The starting design is a 70-residue minibinder that rests its first two helices and their connecting loop against a LytR/AlgR family DNA-binding response regulator from Novosphingobium.

Target: MIVEDEFLVALQLEDIILDCGYEVVATVPDMASCSAICDAPAVALVDLNLRDGPTGPLIAKMLSERYGTRIIYVTANSGQIGDPAETALGVVHKPFSRAAIEDAIAYALDETRTLRRPFELQQIEQVAFARVA

Starting design: SARRYLERIVRKAEQYEDPRQMEGIALAIWEAIVAARDEGESVSSLRELLPDTPFFRDVWRLVLERLAAQ

Folding the sequences together gives this model.
Amino acid sequence: MIVEDEFLVALQLEDIILDCGYEVVATVPDMASCSAICDAPAVALVDLNLRDGPTGPLIAKMLSERYGTRIIYVTANSGQIGDPAETALGVVHKPFSRAAIEDAIAYALDETRTLRRPFELQQIEQVAFARVA
Amino acid sequence: SARRYLERIVRKAEQYEDPRQMEGIALAIWEAIVAARDEGESVSSLRELLPDTPFFRDVWRLVLERLAAQ
Repeated sequence: MIVEDEFLVALQLEDIILDCGYEVVATVPDMASCSAICDAPAVALVDLNLRDGPTGPLIAKMLSERYGTRIIYVTANSGQIGDPAETALGVVHKPFSRAAIEDAIAYALDETRTLRRPFELQQIEQVAFARVA
Repeated sequence: SARRYLERIVRKAEQYEDPRQMEGIALAIWEAIVAARDEGESVSSLRELLPDTPFFRDVWRLVLERLAAQ
């Protein structure tokens, strides 16, 4: 699943995922569009700031709590995550490479947890402590 | 196919339909139209894939400017 309000970024992410041979179950630009989701996504790529405000973290928490969706934040401003979703795996910074997204998704889909964390998939907790003093 | 890729881009653009992003939408549509034209599709038949709304009429005008048809 893709949560992104910038058309070209959402299209780029969708192209990467499809080229890897995965399915994109939904792409949504805001919170209101999430009500139409019928399928439980295994992984979601989530930007923090959307066209309806900073609703990305709320969407990530909803997907995490309702479906156990593994969350990868994809954002230009990783310091704004706040309280991360329980299933959040990390952050990929915008602008991103194709490889960064591919590696992050493979990491997220690895049910055995044997893959090493990709370099460009940044851990969240240290960033959150730096911002929330 | 490039025609199917264009159909996907158009469906996504309908979901976003954001005037602030119109140039980005037009760029993506233009690239897909060029690819479909190279595969043998006519530009006039590809225009029919775009909804007939004020937003997509403006998008089409930007596409035509990129095609250098003006």

All structures and binding outcomes here are computed predictions, with nothing measured experimentally. Residues belong to the binder unless marked as the target's.

K12, A13, Y16 and I25 surround target F7, while I9 and K12 lie against target L11. Along helix 1, Y5, R8 and K12 make polar contacts with the target's acidic E14 and D15. Q15, Y16 and Q21 hydrogen-bond to target backbone. Each candidate is made from, and compared with, the working design, the best so far.

What does R8→G/K12→R/I25→L do?

Result: It is predicted to destabilize the complex greatly, leaving no reliable pose. Glycine cannot keep R8's salt bridges to target E14 and D15 and may loosen helix 1, though both changes beside target F7 could also contribute.

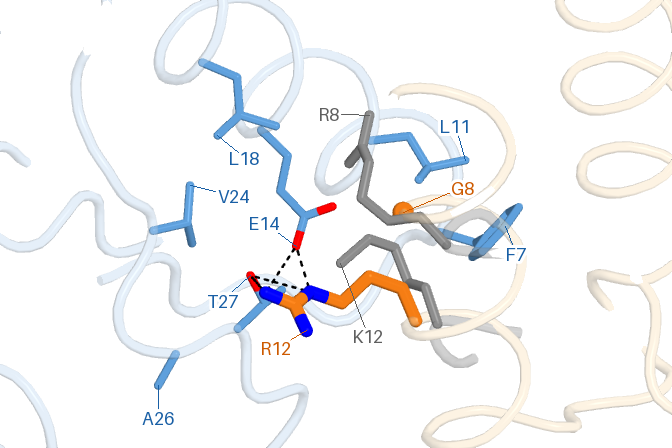
K12→R and R8→G near target F7, L11 and E14, with old side chains gray, new ones orange and target residues blue. Only one of the repeated predictions is pictured each time, with dashes for its possible hydrogen bonds; the text follows the consensus of the predictions, so the two can differ.

How does I9→R/Y16→F fare?

Result: The pair is predicted to destabilize the complex. R9 still touches target L11 and adds a salt bridge to target D15. In the loop, F16 keeps the ring packing but lacks the hydroxyl that bonded to target E4's backbone. That loss, with reduced packing by Y5 and Q15, may outweigh the new bridge.

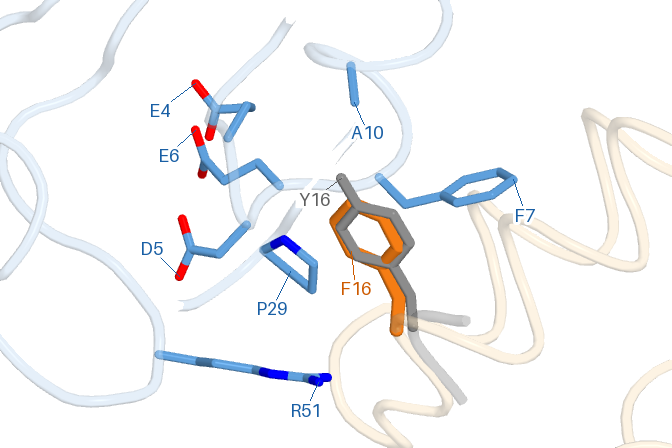
Y16→F among target E4, D5, F7 and P29.

What follows from A13→R/Q21→M/I25→V?

Result: Strong destabilization is predicted, and the binder's position becomes uncertain. Methionine cannot reproduce the amide hydrogen bonds from Q21, on helix 2, to the backbone of target D5 and F7. Arginine may also crowd target F7 where alanine fitted.

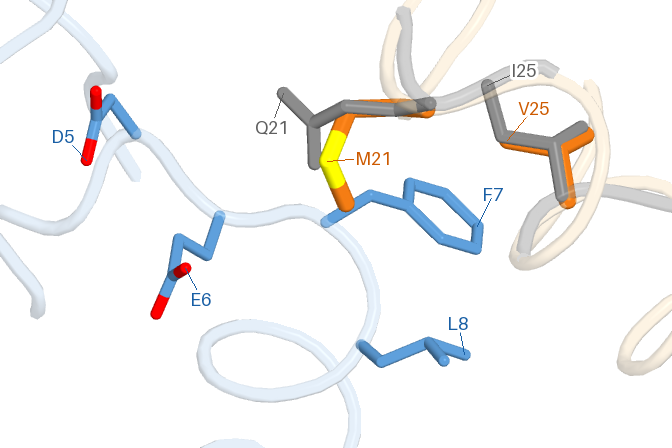
Q21→M and I25→V overlaid on the earlier pose, by target D5, E6 and F7.

What about Y5→I/A13→L, both on helix 1?

Result: This candidate is predicted to destabilize the complex. I5 gives up tyrosine's hydrogen bond and packing with target D15, while L13 stays against target F7. Backbone hydrogen bonds rearrange around Q15 and Y16, suggesting that the bulkier leucine nudges the helix end.

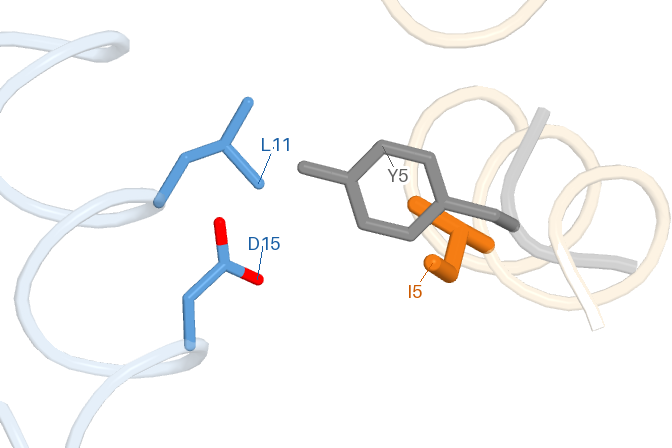
Y5→I near target L11 and D15.

How does the complex respond to R8→K/I25→V?

Result: Its predicted stability is essentially unchanged, and the working design stays. V25 preserves contact with target F7. K8 loses the bridges to target E14 and D15 and only grazes target L18, and Y5 also disengages. Q15 gains a backbone hydrogen bond to target R51, but the contacts do not really explain why the losses cost so little.

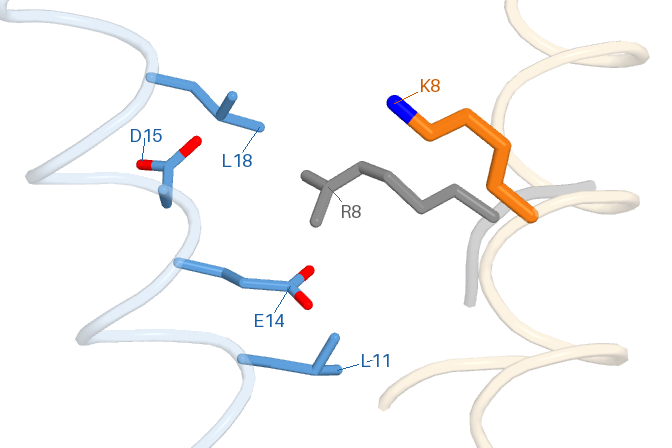
R8→K beside target E14, D15 and L18.

What happens with Y5→K/Y16→D/A28→Y?

Result: These changes are predicted to destabilize the complex severely, and no dependable pose emerges. Aspartate replaces the ring lying on target F7 and P29 with a negative charge near target E4 and D5, probably a poor match. Tyrosine may also be too large at position 28.

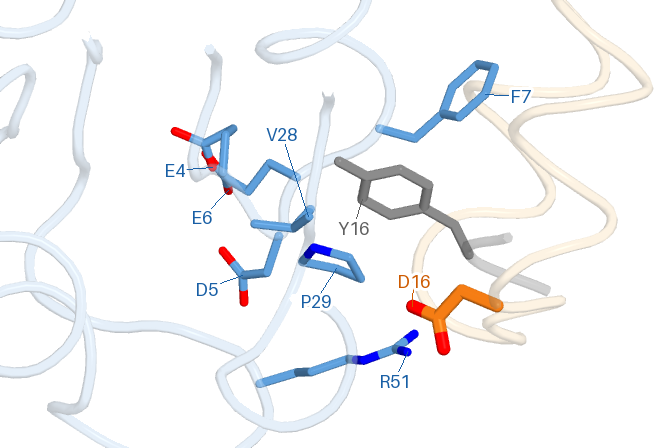
Y16→D overlaid on the earlier pose, near target E4, D5, F7 and P29.

What is the effect of W30→Y/E31→L?

Result: The pair is predicted to stabilize the complex and enters the working design. Neither helix 2 position makes steady target contact, before or after. Q21 gains packing against target F7, while Q15 loses its packing on target P29 and Y16 its bond to target R51. The benefit may be indirect, as the contacts do not account for it.

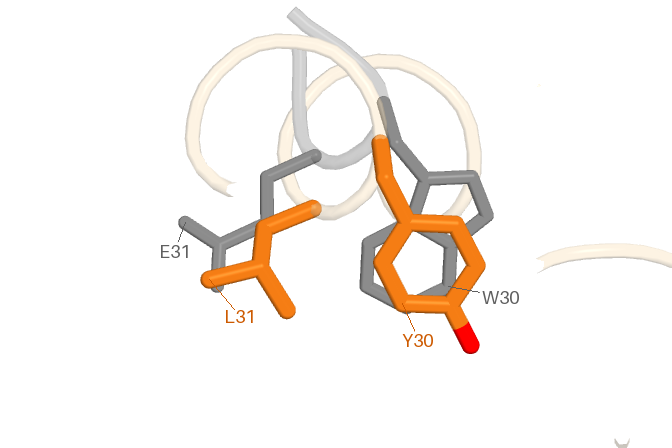
W30→Y and E31→L, with no target residue near enough to draw.

How does R8→Y/I9→R/D18→N compare?

Result: A large destabilization is predicted, with no clear placement of the binder. Tyrosine removes the charge paired with target E14 and D15, and arginine puts a charge where I9 met target F7 and L11. Either could hurt, and D18's faint contact with target R51 offers little clue.

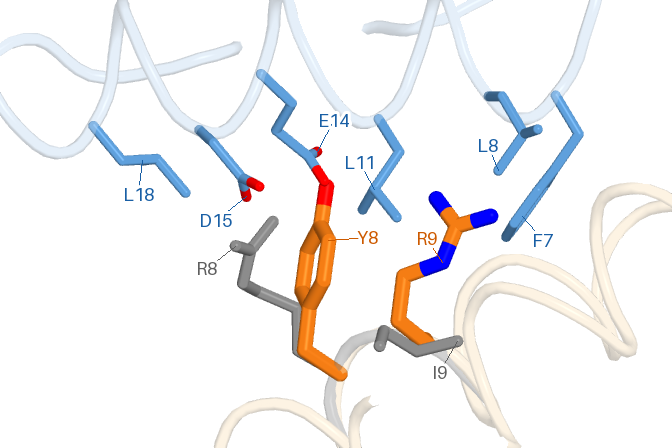
R8→Y and I9→R overlaid on the earlier pose, facing target L11, E14 and D15.

What comes of R8→T/Q21→L/G24→W?

Result: The complex is predicted to be much less stable, its pose unresolved. The side chains behind R8's salt bridges and Q21's hydrogen bonds are both gone. Tryptophan may also clash where G24, on helix 2, just brushes target F7 and L8.

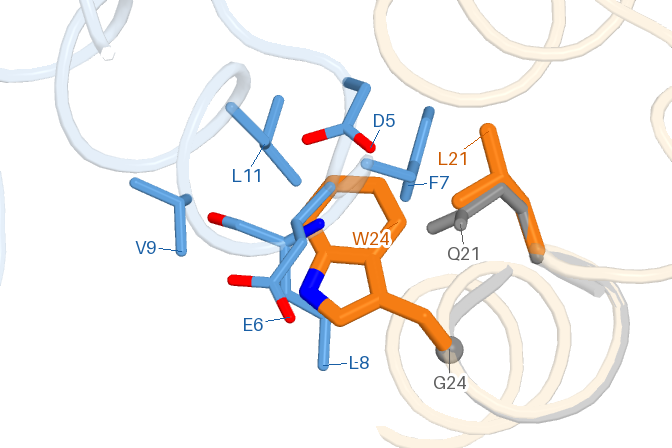
Q21→L and G24→W overlaid on the earlier pose, by target E6, F7 and L8.

And R8→Q/A13→D/Q21→E?

Result: This set is predicted to destabilize the complex sharply, yielding no trustworthy pose. Each change makes the binder more negative against an acidic surface, so repulsion is plausible. D13 would also press a charge against target F7.

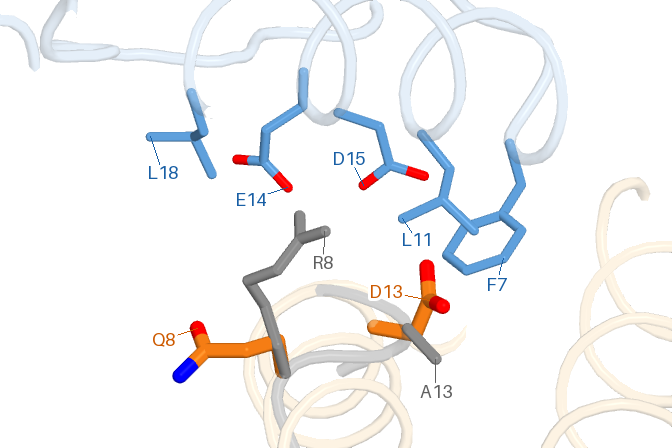
R8→Q and A13→D overlaid on the earlier pose, near target F7, E14 and D15.

What does Y16→D/L27→R bring?

Result: Heavy destabilization is predicted, without a settled pose. Aspartate again removes the loop's ring from target F7 and P29. L27 only skims target L8, which makes position 16 the likelier cause, though this candidate cannot separate them.

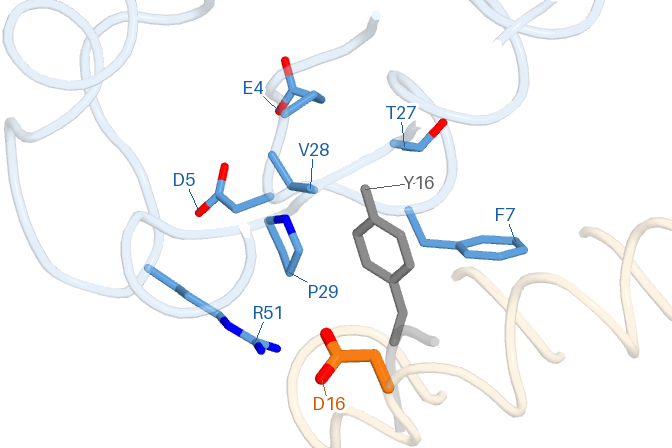
Y16→D overlaid on the earlier pose, among target E4, F7, T27 and P29.

How does Y16→F/I25→L turn out?

Result: Though conservative, the pair is predicted to destabilize the complex greatly, and the pose is uncertain. Phenylalanine lacks the hydroxyl for target E4's backbone, and leucine presents a different shape to target F7. Both sites may need a precise fit.

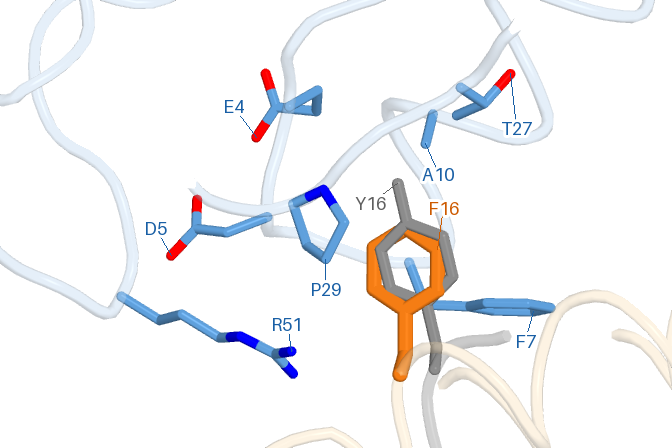
Y16→F beside target E4, F7 and P29.

What happens on helix 2 with I25→P/A28→Q?

Result: The prediction is a far less stable complex with no definite arrangement. Proline probably distorts the helix where I25 meets target F7, and glutamine brings a polar group toward target F7, L8 and L11.

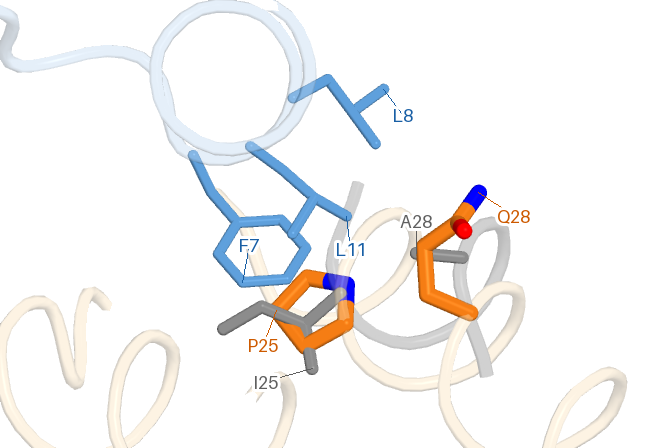
A28→Q and I25→P near target F7, L8 and L11.

Where does Q15→N/I25→F lead?

Result: It is predicted to destabilize the complex strongly, and the binder cannot be placed reliably. Q15 has only a glancing contact with target T27 in the working design, so crowding of target F7 by the new ring seems the more probable cause.

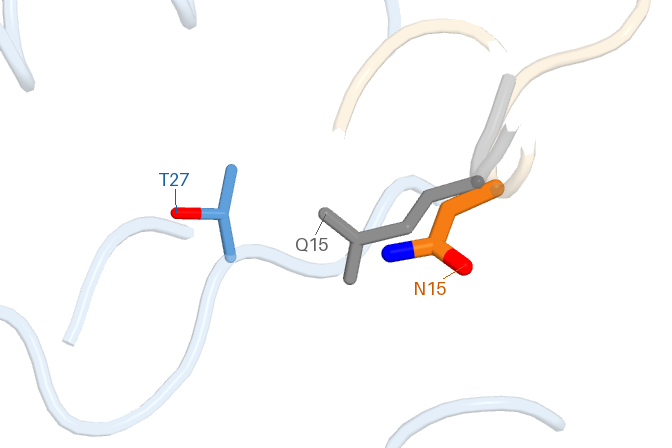
Q15→N next to target T27.

What about R8→Y/A13→L/Q15→T?

Result: Major destabilization is predicted, leaving the pose in doubt. Helix 1 loses its arginine bridges to target E14 and D15, gains bulk against target F7, and acquires a threonine, which suits helices poorly. Any of these could contribute.

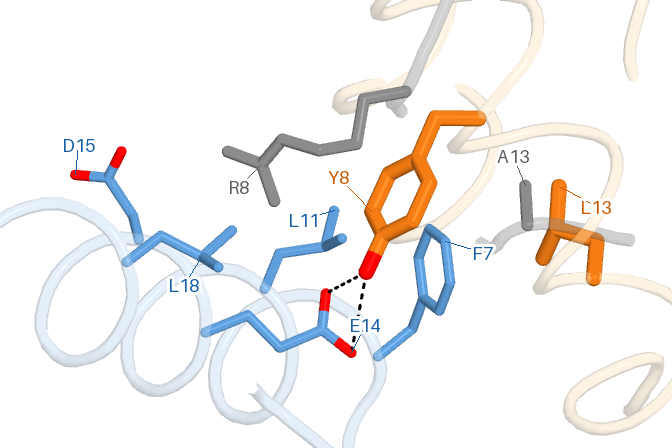
R8→Y and A13→L facing target F7, E14 and D15.

How does K12→R/Y16→N perform?

Result: Together they are predicted to destabilize the complex severely, with no credible pose. Arginine keeps the charge K12 offered target E14, but asparagine cannot match tyrosine's reach or its broad contact with target F7 and P29, which may be the greater loss.

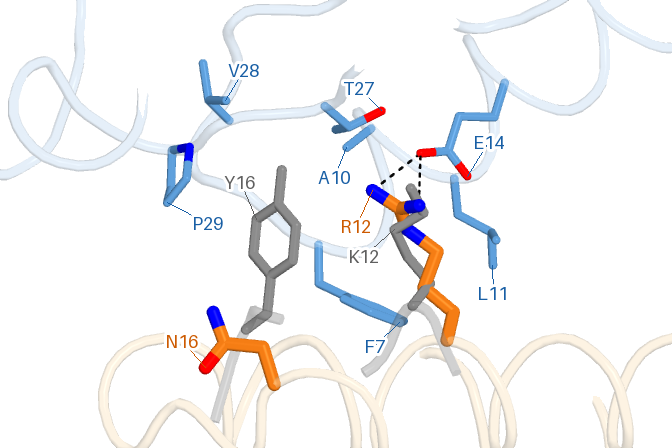
K12→R and Y16→N near target F7, E14, T27 and P29.

What is the effect of D18→N/R20→D/A28→G?

Result: The candidate is predicted to destabilize the complex. Positions 18 and 20 lose their light touch on target R51, and G28 no longer reaches target F7 or L11. Y16 picks up target A10, but Q21 loses packing with target E6 and F7. A looser helix 2 could explain the decline.

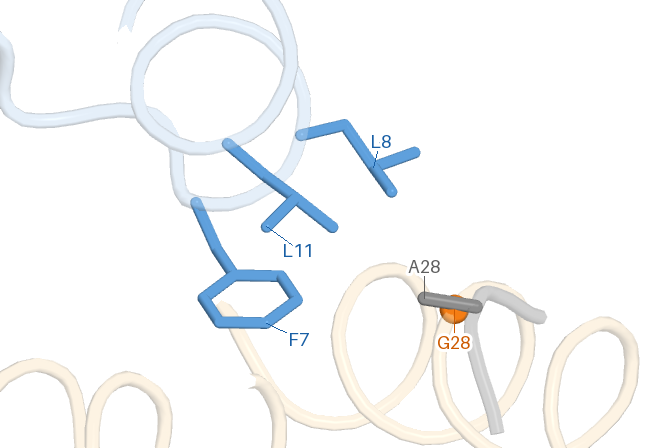
A28→G beside target F7, L8 and L11.

What follows from Y5→Q/R8→K/D18→N?

Result: The complex is predicted to be greatly destabilized. Neither Q5 nor K8 holds the target steadily, so their links to target E14 and D15 vanish, and I9 slips off target L11. Since R8→K was tolerated in another combination, its cost may depend on the accompanying changes.

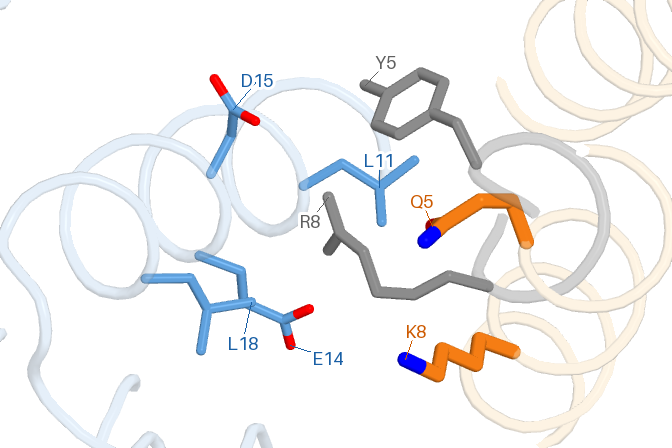
R8→K and Y5→Q near target L11, E14 and D15.

How does R4→A/Y5→H/K12→L fare?

Result: It is predicted to stabilize the complex greatly and becomes the working design. L12 trades lysine's salt bridge to target E14 and hydrogen bond to target T27 for packing across target F7, L11, E14 and T27. A28 also settles against target F7. H5 only brushes target D15, and position 4 has no steady contact either way. Better hydrophobic burial at position 12 is a plausible reason, although the three changes are never tested separately.

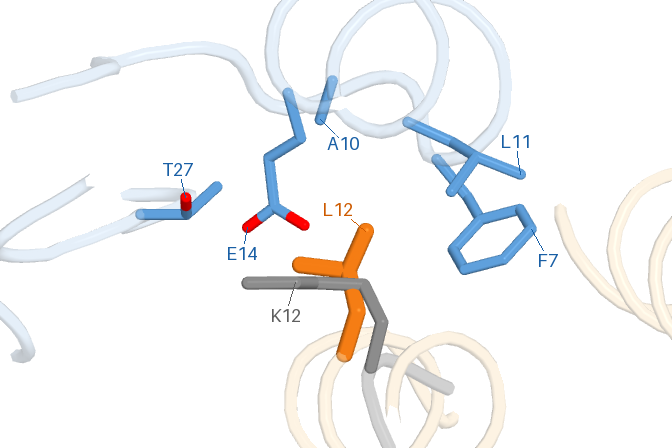
K12→L among target F7, L11, E14 and T27.

The best design overall carries R4→A/Y5→H/K12→L/W30→Y/E31→L. It is predicted to form a far more stable complex than the starting design, with a confidently modelled interface.

Final design: SARAHLERIVRLAEQYEDPRQMEGIALAIYLAIVAARDEGESVSSLRELLPDTPFFRDVWRLVLERLAAQ

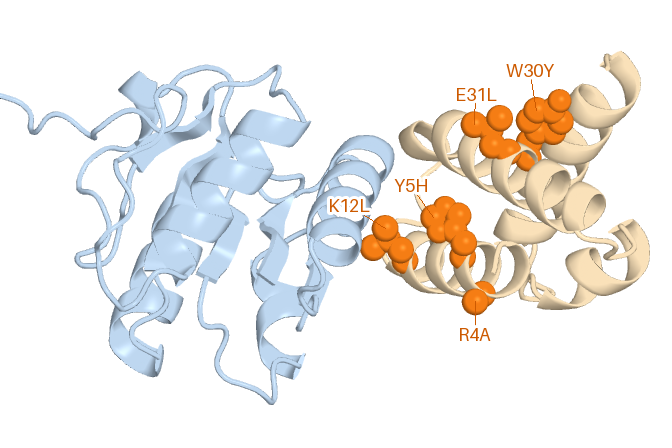
The whole final complex, with the target pale blue, the binder pale orange and side chains that differ from the start as orange spheres.

The predictions favor a snug hydrophobic enclosure of target F7 and L11, built from I9, L12, A13, I25 and A28. Positions 13 and 28 appear to suit alanine, and position 25 a beta-branched residue, with valine tolerated in one combination. At the edges, they favor arginine at position 8 for target E14 and D15, tyrosine at 16 for both its ring and its hydroxyl, and glutamines at 15 and 21 to bond with target backbone. Y30 and L31 help as a pair without steady target contact.

Because every candidate combines changes, these single-position preferences are inferences. On that footing, the predictions argue against adding negative charge opposite the target's acidic residues, putting bulky or charged groups in the small positions around target F7, replacing Y16, and introducing proline or glycine into the contacting helices.